# Side-chain swaps in a minibinder against hydroxymethylpyrimidine kinase

The site on bacterial hydroxymethylpyrimidine kinase considered here posed a problem of grip. Its helices were rich in alanine, serine and glycine, with scattered leucines and charged residues. Such small side chains offer little to enclose, so a binder has to fit closely while compensating polar groups for the water it displaces.

Target sequence: MTSIIAIGGTDPSGGAGLTRDAAMAQSLGCRVKPVVTAVTVQTDTEVRALHPVSASVLLAQLDAALAAPRPAAIKVGMVATEAQFAALAGSLPEDLPVVLDPVLRASSGGALSAEGALHRMLTKATLLTPNLPECARLTARAEATTEAEIGVQASILLDRGTRAVLIKGGHGQGAQSTDLLFLTGQPAPLRFTAPRLNVTVRGTGCSLATAIACELARGADLAPSCARAKVTVTTWLQSFASA

Starting minibinder, 67 residues: MSLEEKLESIVEELVKELEDIVEIAILIHKNGYGSSSEKFLDTLIDVLIATFEDHIEEMEETIKANQ

Predicted starting complex, target first:
């Protein structure tokens, strides 16, 4: 059975975090090897507390998760501390696809600097999957409102060494949700469009990143992986509209 | 717990974590995940620095909260 590593926090509300990652992966026939960054105390409406694991415990989990049978891809979600960012930047294997979902906390300031550990992680990422607020924060810009502005922010991230940036679903209006994939050396993005669903579900962004990691783990190319992941997440969201 | 006891606990946690970082880094290097000796040292230094910075921040927050 194909496996991926999922790196992130636990979410006792059940709406996001590693259990959401495992459920998405399972629906695609992938096993998750979890690496815990933090135990959170949160509900659907608030985060009450966050208890990070130490960098040494994070590294020990990663070492164990890389043991045989070796995983075929890595999805990185929430990272809780600067020491964790530094550990991942130096320890993620170079021969596996890495999908980086940049779940940013208010305290992520040091990691966001050009010299910070997140910058070094960008060179490790096969794909970075920010939403518009995350993209704005990563580039130190106002949130983009036009595709031209989105393109500027994507180019900044690519120039920092990320091979590809998938900017999630914020530029379309009306009935369609469109993600834009920007690739190093390509002047125009690829587009992945699905019906915009009027549902409120947590974990959509992390589920997309996990689905992409599962597709990459099977040896699919990046663009087809993003396309199939968009369909998978849309189908998952439709199940809430029909329930 | 007094301010002094809280700060001492943070230092004790830092010392233990620095030791644990070195131990796991050596194990990872021995397991041969493809790192050169130079990359191994860079990673170790970066993690140690970030760990110090995280604990210094915690100490600052502890001092402010005690006022």
């Amino acid at each position: 059975m194909t496996s991926i590593i999922a790196i992130g926090g636990t979410d006792p509300s059940g709406g996001a975090g590693l259990t959401r990652d495992a459920a998405m992966a399972q629906s695609l026939g992938c096993r998750v090897k979890p690496v815990v960054t933090a135990v959170t105390v949160q509900t659907d409406t608030e985060v009450r507390a966050l208890h990070p694991v130490s960098a040494s415990v994070l590294l020990a989990q990663l070492d164990a998760a890389l043991a045989a049978p070796r995983p075929a891809a890595i999805k990185v979600g929430m990272v809780a501390t600067e020491a964790q960012f530094a550990a991942l930047a130096g320890s993620l294997p170079e021969d596996l696809p890495v999908v980086l979902d940049p779940v940013l906390r208010a305290s992520s300031g040091g990691a966001l600097s050009a010299e910070g550990a997140l910058h070094r992680m960008l060179t490790k990422a096969t794909l970075l999957t920010p939403n518009l607020p995350e993209c704005a924060r990563l580039t130190a810009r106002a949130e983009a409102t036009t595709e031209a502005e989105i393109g500027v922010q994507a180019s900044i991230l690519l120039d920092r060494g990320t091979r590809a940036v998938l900017i999630k679903g914020g530029h379309g209006q009306g009935a369609q949700s469109t993600d834009l994939l920007f690739l190093t050396g390509q002047p125009a993005p690829l587009r992945f469009t699905a019906p915009r669903l009027n549902v409120t579900v947590r974990g959509t962004g992390c589920s997309l990143a996990t689905a992409i990691a599962c597709e990459l783990a099977r040896g699919a190319d990046l663009a087809p992986s993003c396309a199939r992941a968009k369909v998978t997440v849309t189908t998952w969201l439709q199940s809430f509209a029909s329930a | 717990m007094s301010l002094e006891e809280k700060l001492e606990s943070i230092v004790e946690e830092l010392v233990k974590e620095l030791e644990d970082i070195v131990e796991i880094a050596i194990l990872i290097h021995k397991n041969g995940y493809g790192s050169s000796s130079e990359k191994f040292l860079d990673t170790l230094i970066d993690v140690l620095i970030a760990t110090f910075e995280d604990h210094i921040e915690e100490m600052e927050e502890t001092i402010k909260a005690n006022q």

All structures and binding effects were computed, and none was measured. Each step compared a variant with the running best, initially the starting design. Swaps always refer to binder residues.

## Step 1: E17W/K39Y

Of the running best and the E17W/K39Y variant, the better predicted binder was the running best. Binder E17, in helix 1, had hydrogen-bonded to target S54 and S56 and to the backbone of target A55 and S56. Binder K39, in helix 2, had formed a salt bridge with target E94. The variant could not be placed reliably. Aromatic rings probably reproduced neither set of polar contacts, although the two effects were not separable.

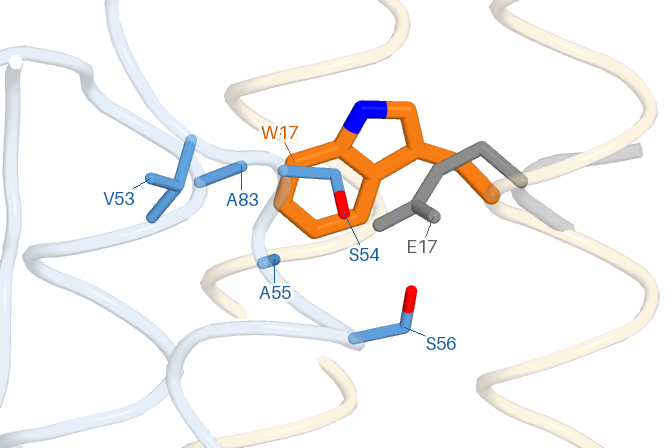
E17W laid onto the earlier design's pose near target S54, A55 and S56, with the old side chain gray, the new one orange and target residues blue. These views use one predicted model apiece and draw its polar contacts as dashes; the discussion ignores those that don't recur across predictions.

## Step 2: Y33R/K39H

After Y33R/K39H, the binder was predicted to hold the target about as tightly as the running best did. In the binder's loop, Y33 had rested against target L66. The arginine kept that contact, reached target A67 and formed a salt bridge with target D63. Meanwhile, binder H39 only grazed target E94, with which the lysine had paired. One ion pair may have offset the loss of the other, and neither swap was kept.

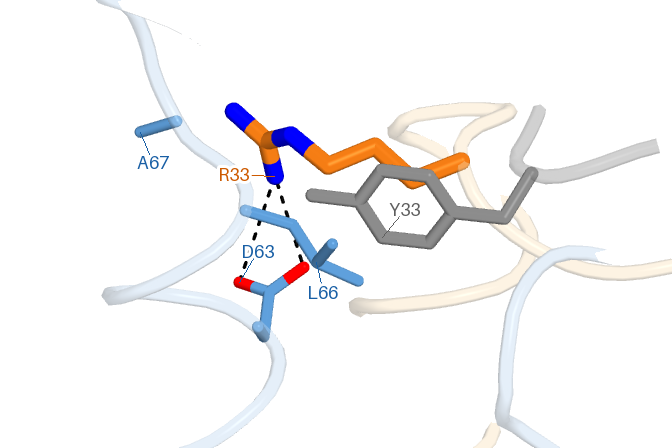
Y33R beside target D63, L66 and A67.

## Step 3: D20T/A50M

For D20T/A50M, predicted affinity was far lower than that of the running best. Binder D20 had lain at the fringe of target S56, whereas binder A50 had sat directly against target E82 and A83. No dependable model of the complex emerged. Methionine may have been too large for a place where the helices approached closely, but an effect of D20T could not be excluded.

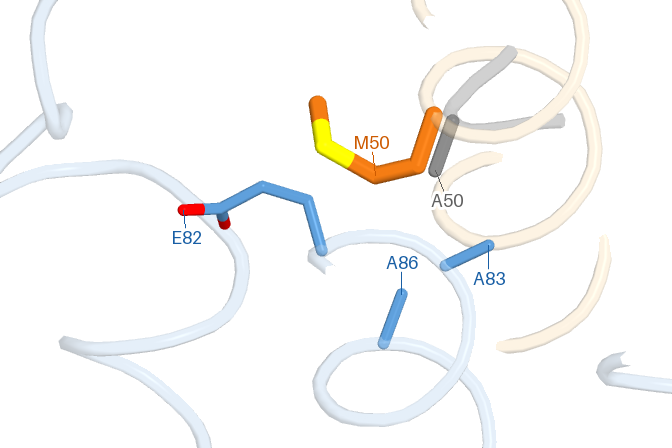
A50M beside target E82, A83 and A86.

## Step 4: E17T

Relative to the running best, E17T was predicted to strongly disfavor complex formation. The variant's binding geometry was uncertain, but this single swap tied the loss to binder position 17. Threonine can form hydrogen bonds, yet it was probably too short to reach target S54, A55 and S56 as glutamate had.

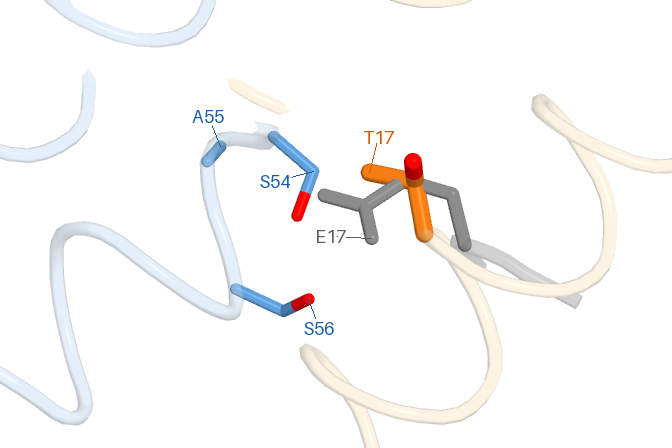
E17T laid onto the earlier design's pose, with target S54, A55 and S56.

## Step 5: L27Y/V47L

Calculations indicated that L27Y/V47L was roughly neutral toward complex formation. Binder Y27, like the leucine before it, only brushed target D63. Binder L47 retained the valine's contacts with target A86 and A87 and added A83. Elsewhere, binder Y33, K39 and F40 gained packing against target A67, E94 and L59, respectively, while binder N31 lost its hydrogen bond to target D63. The extra packing brought no net advantage, and the running best stood.

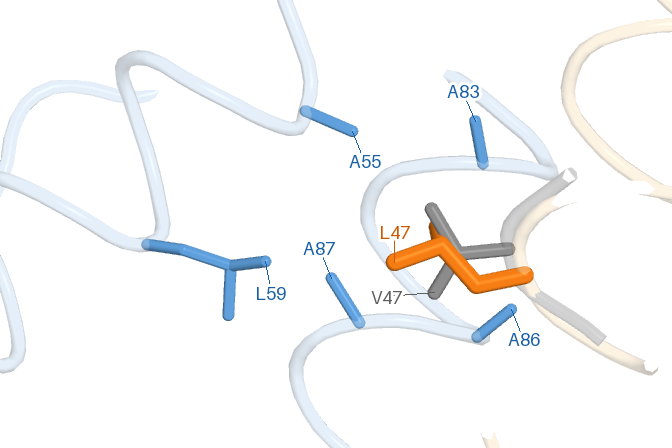
V47L among target A55, L59, A83, A86 and A87.

## Step 6: D46E/V47S

Between the running best and D46E/V47S, the running best was by far the better predicted binder. Binder D46 had paired with target R120, and binder V47 had covered target A86 and A87. The variant had no well-defined bound position. Serine would cover those alanines poorly, and the longer glutamate might have shifted the salt bridge, so either swap could have contributed.

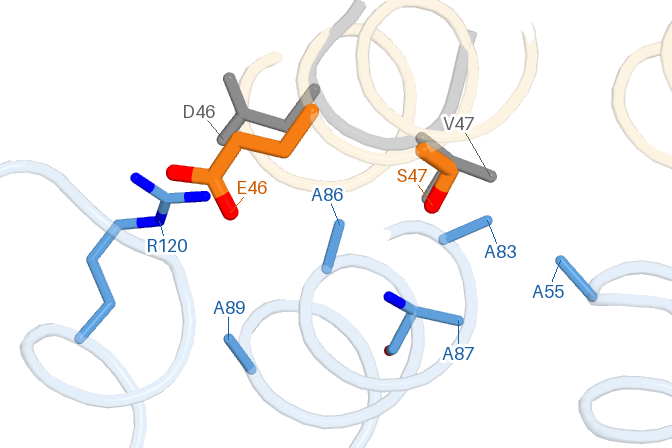
D46E/V47S laid onto the earlier design's pose, with target A86, A87 and R120.

## Step 7: E17Q

After E17Q, the binder was expected to hold the target much more loosely than the running best did. Glutamine has nearly the same reach as glutamate, but the complex could not be modelled with confidence. This suggested that length was insufficient, and that the hydroxyl and backbone groups of target S54 to S56 favored a charged hydrogen-bond acceptor.

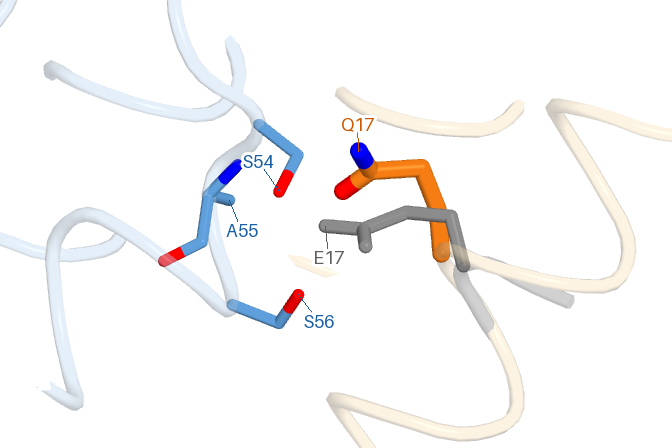
E17Q laid onto the earlier design's pose, near target S54, A55 and S56.

## Step 8: I28M/Y33R

The I28M/Y33R variant had far higher predicted affinity than the running best and replaced it. Binder M28 lay against target L59 and D63, as isoleucine had. Binder R33 preserved the tyrosine's contact with target L66 and also engaged target D63 through packing, a salt bridge and a hydrogen bond to its backbone.

Arginine plausibly suited this patch because its aliphatic stem can lie along a leucine while its charged tip meets an aspartate. Flexible methionine may also have fitted better. Since Y33R had been part of a neutral pair in step 2, and neither swap was tested alone, the gain could be assigned only to the combination.

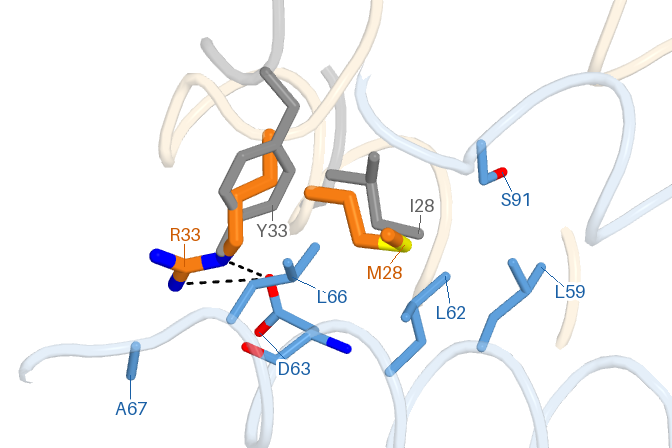
I28M/Y33R beside target L59, L62, D63 and L66.

## Step 9: I21V

Relative to the running best, I21V seemed in the models to leave complex formation largely unaffected. Valine maintained the isoleucine's contact with target S56, and binder M28 picked up target L62. The slightly smaller hydrophobic side chain appeared adequate, but it was not carried forward.

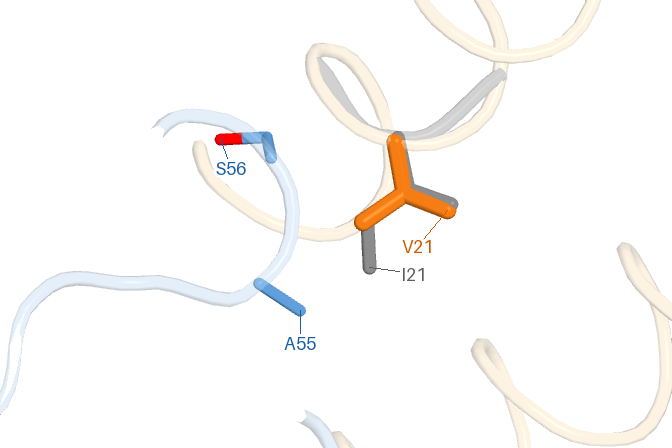
I21V beside target A55 and S56.

## Step 10: E17L/S35H

Calculations indicated that E17L/S35H strongly disfavored complex formation. Binder S35 had made no persistent contact with the target, and the variant gave no trustworthy bound structure. Leucine's side chain cannot form the hydrogen bonds that binder E17 had made around target S56. That loss was consistent with the earlier swaps at this position, although the histidine's share was unknown.

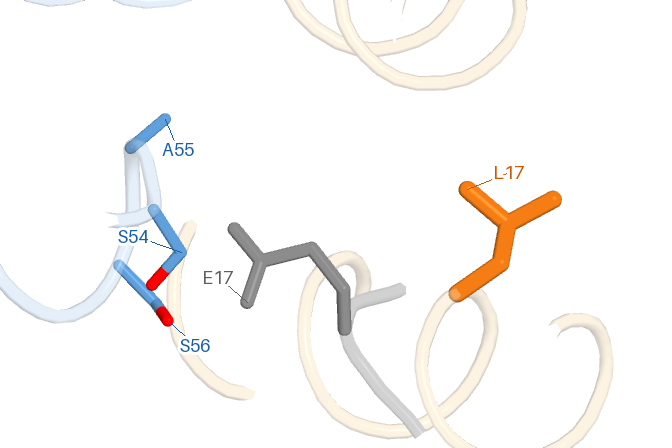
E17L beside target S54, A55 and S56.

## Step 11: L27Y/T43N

Of the running best and the L27Y/T43N variant, the better predicted binder was the variant, and both swaps were carried forward. Binder Y27 settled against target D63, which leucine had only skimmed. Binder N43 stayed against target G90 but lacked the threonine's hydrogen bond to its backbone.

Elsewhere, binder S35 met target S91 and formed a backbone-to-backbone hydrogen bond with it, binder I21 reached target A55, and binder K39 lost its salt bridge to target E94. A modest reseating of the binder may have explained the gain. Neither swap was isolated, and L27Y had belonged to a neutral pair in step 5.

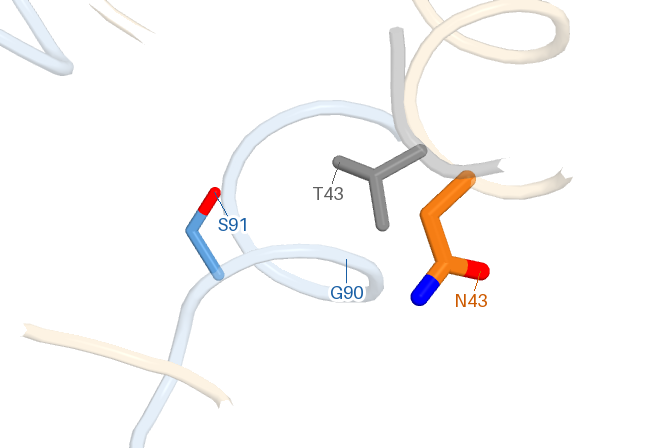
T43N beside target G90 and S91.

## Step 12: R33W/V47M

After R33W/V47M, the modelled hold on the target was far looser than that of the running best. No reliable arrangement of the two chains was found. Tryptophan could not replace the salt bridge from binder R33 to target D63, and methionine may have fitted less neatly than valine over target A86 and A87. Size alone was a doubtful explanation at binder position 47, given that leucine had been accommodated in step 5.

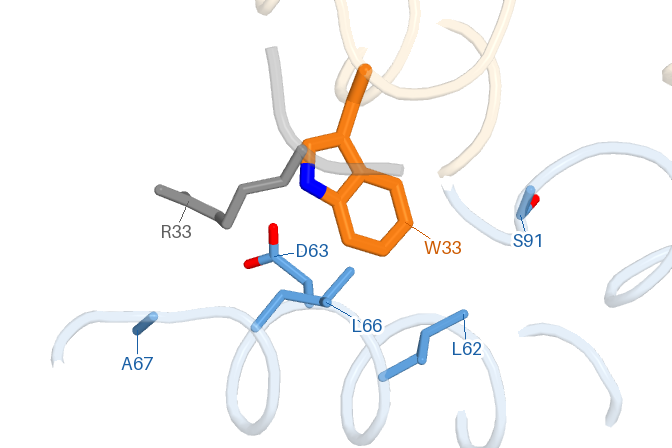
R33W beside target D63, L66 and A67.

## Step 13: N43Y

For N43Y, computed affinity was lower than that of the running best. The tyrosine kept the asparagine's contact with target G90 and extended to target R120, but binder D54 lost its hydrogen bond to the backbone of target A83. The bulky ring may have nudged helix 2, gaining local contact at a cost farther along.

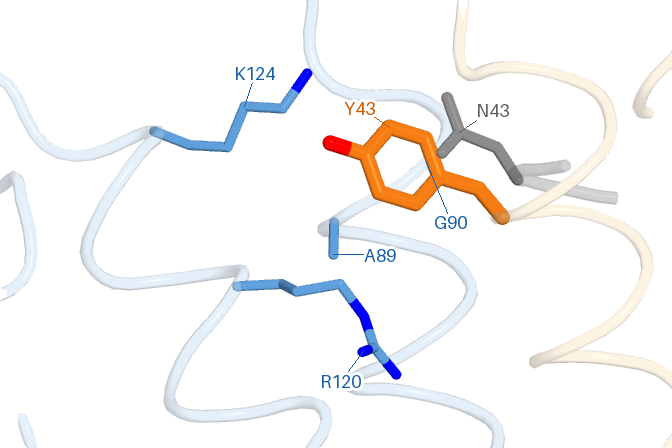
N43Y among target A89, G90, R120 and K124.

## Step 14: G34Y

Relative to the running best, G34Y was predicted to favor complex formation, and it became the new running best. Binder G34, in the loop, had made only glancing contact with target L66 and S91 to E94. Tyrosine lay against target S91 and hydrogen-bonded to it, apparently using space that glycine had left empty.

Binder N31 and R33 regained hydrogen bonds to target D63, and binder K39 again paired with target E94. In exchange, binder I21 and R33 lost packing against target A55 and D63, respectively, and the backbone bond from binder S35 to target S91 disappeared. The gain belonged to this single swap, though perhaps partly through these rearrangements.

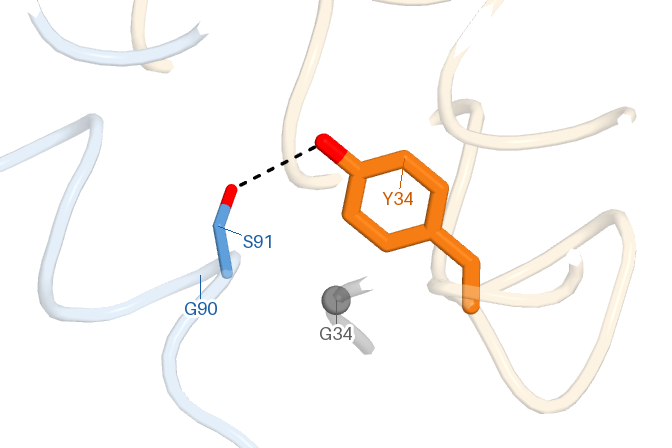
G34Y beside target G90 and S91, with the old binder laid onto the new pose.

## Step 15: E17T

Calculations indicated that E17T, made in the current running best, strongly disfavored complex formation. This time the variant could be placed. The glutamate's hydrogen bonds to target A55 and S56 were gone, and threonine scarcely reached target S54. This supported the inference from step 4 and suggested that the gains elsewhere had not made binder E17 dispensable.

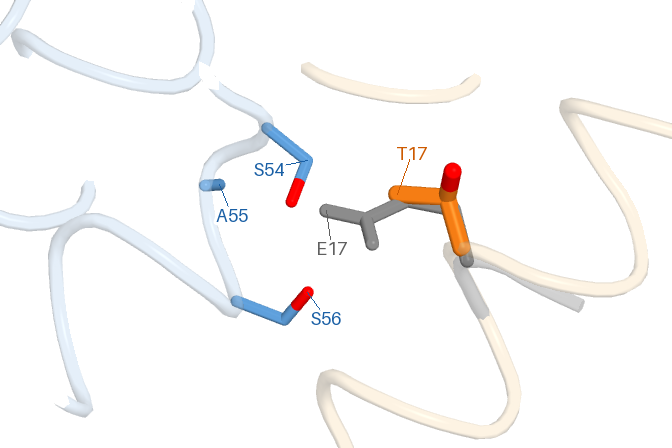
E17T beside target S54, A55 and S56.

## Step 16: D20L/A50G

Between the running best and D20L/A50G, the better predicted binder was the running best. Binder position 20 remained marginal to target S56, while glycine gave up most of the alanine's contact with target E82 and A83. Binder D54 gained a hydrogen bond to the backbone of target E82, but binder E53 came near that residue's like charge, and binder N31 lost its bond to target D63. The missing methyl group and glycine's low helix propensity were plausible causes, although A50G was not tested alone.

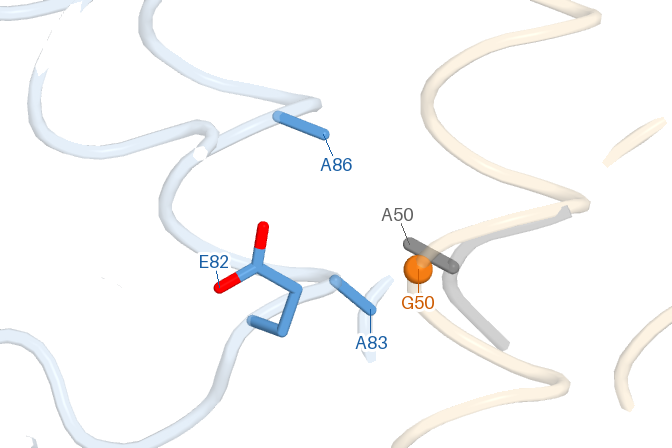
A50G beside target E82, A83 and A86.

## Step 17: I21T/V47T

After I21T/V47T, the binder was predicted to hold the target far more loosely than the running best did. Binder T21 nearly lost the isoleucine's contact with target S56, and binder T47 retained target A87 but not A86. Threonine resembles valine in shape, and valine had been acceptable at both positions. The likely penalty was therefore a hydroxyl where nonpolar contact was needed, at one position or both.

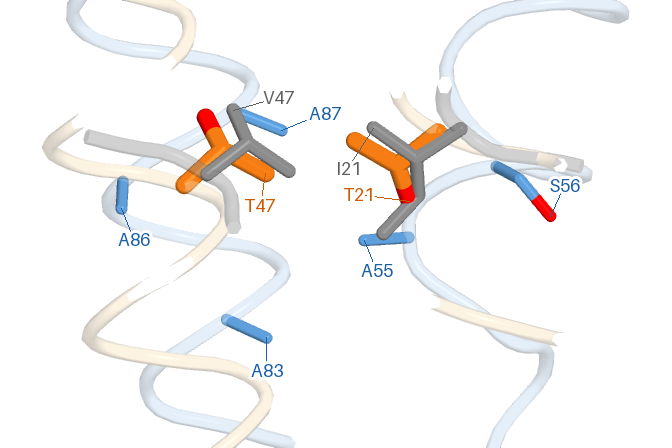
I21T/V47T with target A55, S56, A86 and A87.

## Step 18: Y27K/R33K

The Y27K/R33K variant had lower predicted affinity than the running best. Binder K27 found no stable partner, whereas tyrosine had leaned on target D63. Binder K33 kept the salt bridge to target D63 and the contact with target L66, but lacked the arginine's hydrogen bond to the D63 backbone. Binder N31 also released that aspartate. Positive charge alone seemed a poor substitute for the lost packing and hydrogen bonds.

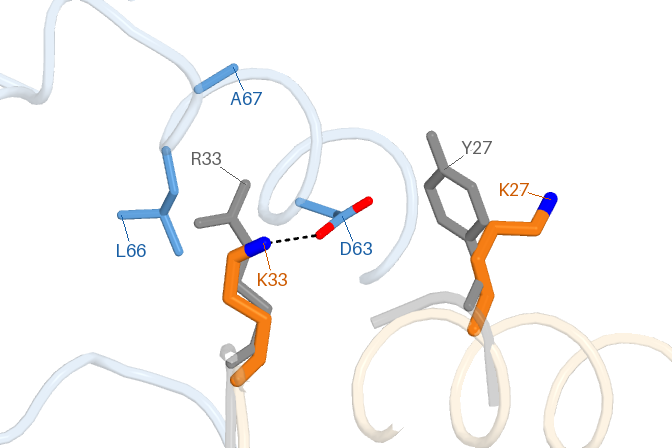
Y27K/R33K beside target D63, L66 and A67.

## Final design

The best design overall combined I28M/Y33R, L27Y/T43N and G34Y. It was predicted to bind far better than the starting design, and its interface was modelled with confidence.

Final sequence: MSLEEKLESIVEELVKELEDIVEIAIYMHKNGRYSSSEKFLDNLIDVLIATFEDHIEEMEETIKANQ

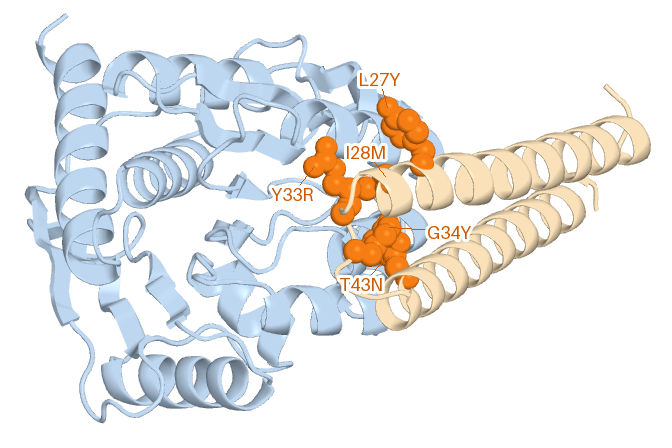
The whole final complex, with the target pale blue, the binder pale orange and side chains that differ from the start as orange spheres.

## What the predictions favored

The clearest preference was for glutamate at binder position 17, hydrogen-bonded to target S56 and the backbone of A55 and S56. Around target L59, D63 and L66, the predictions favored packing combined with polar bonds: binder I24, Y27 and M28 supplied contact surface, N31 a hydrogen bond and R33 a salt bridge. The evidence for the swaps in that cluster came only from pairs, whereas binder Y34, facing target S91, was beneficial as a single swap.

Against the target's small residues, compact side chains fared best. These were isoleucine or valine at binder position 21, valine or possibly leucine at 47, and alanine at 50. At binder position 43, asparagine lay against target G90 and, in the final model, hydrogen-bonded to target S91.

The predictions argued directly against replacing binder E17, even with glutamine, and against tyrosine at binder position 43. With the lesser certainty of paired swaps, they also argued against polar residues at binder positions 21 and 47, methionine or glycine at 50, and trading the ring at 27 and the arginine at 33 for lysines.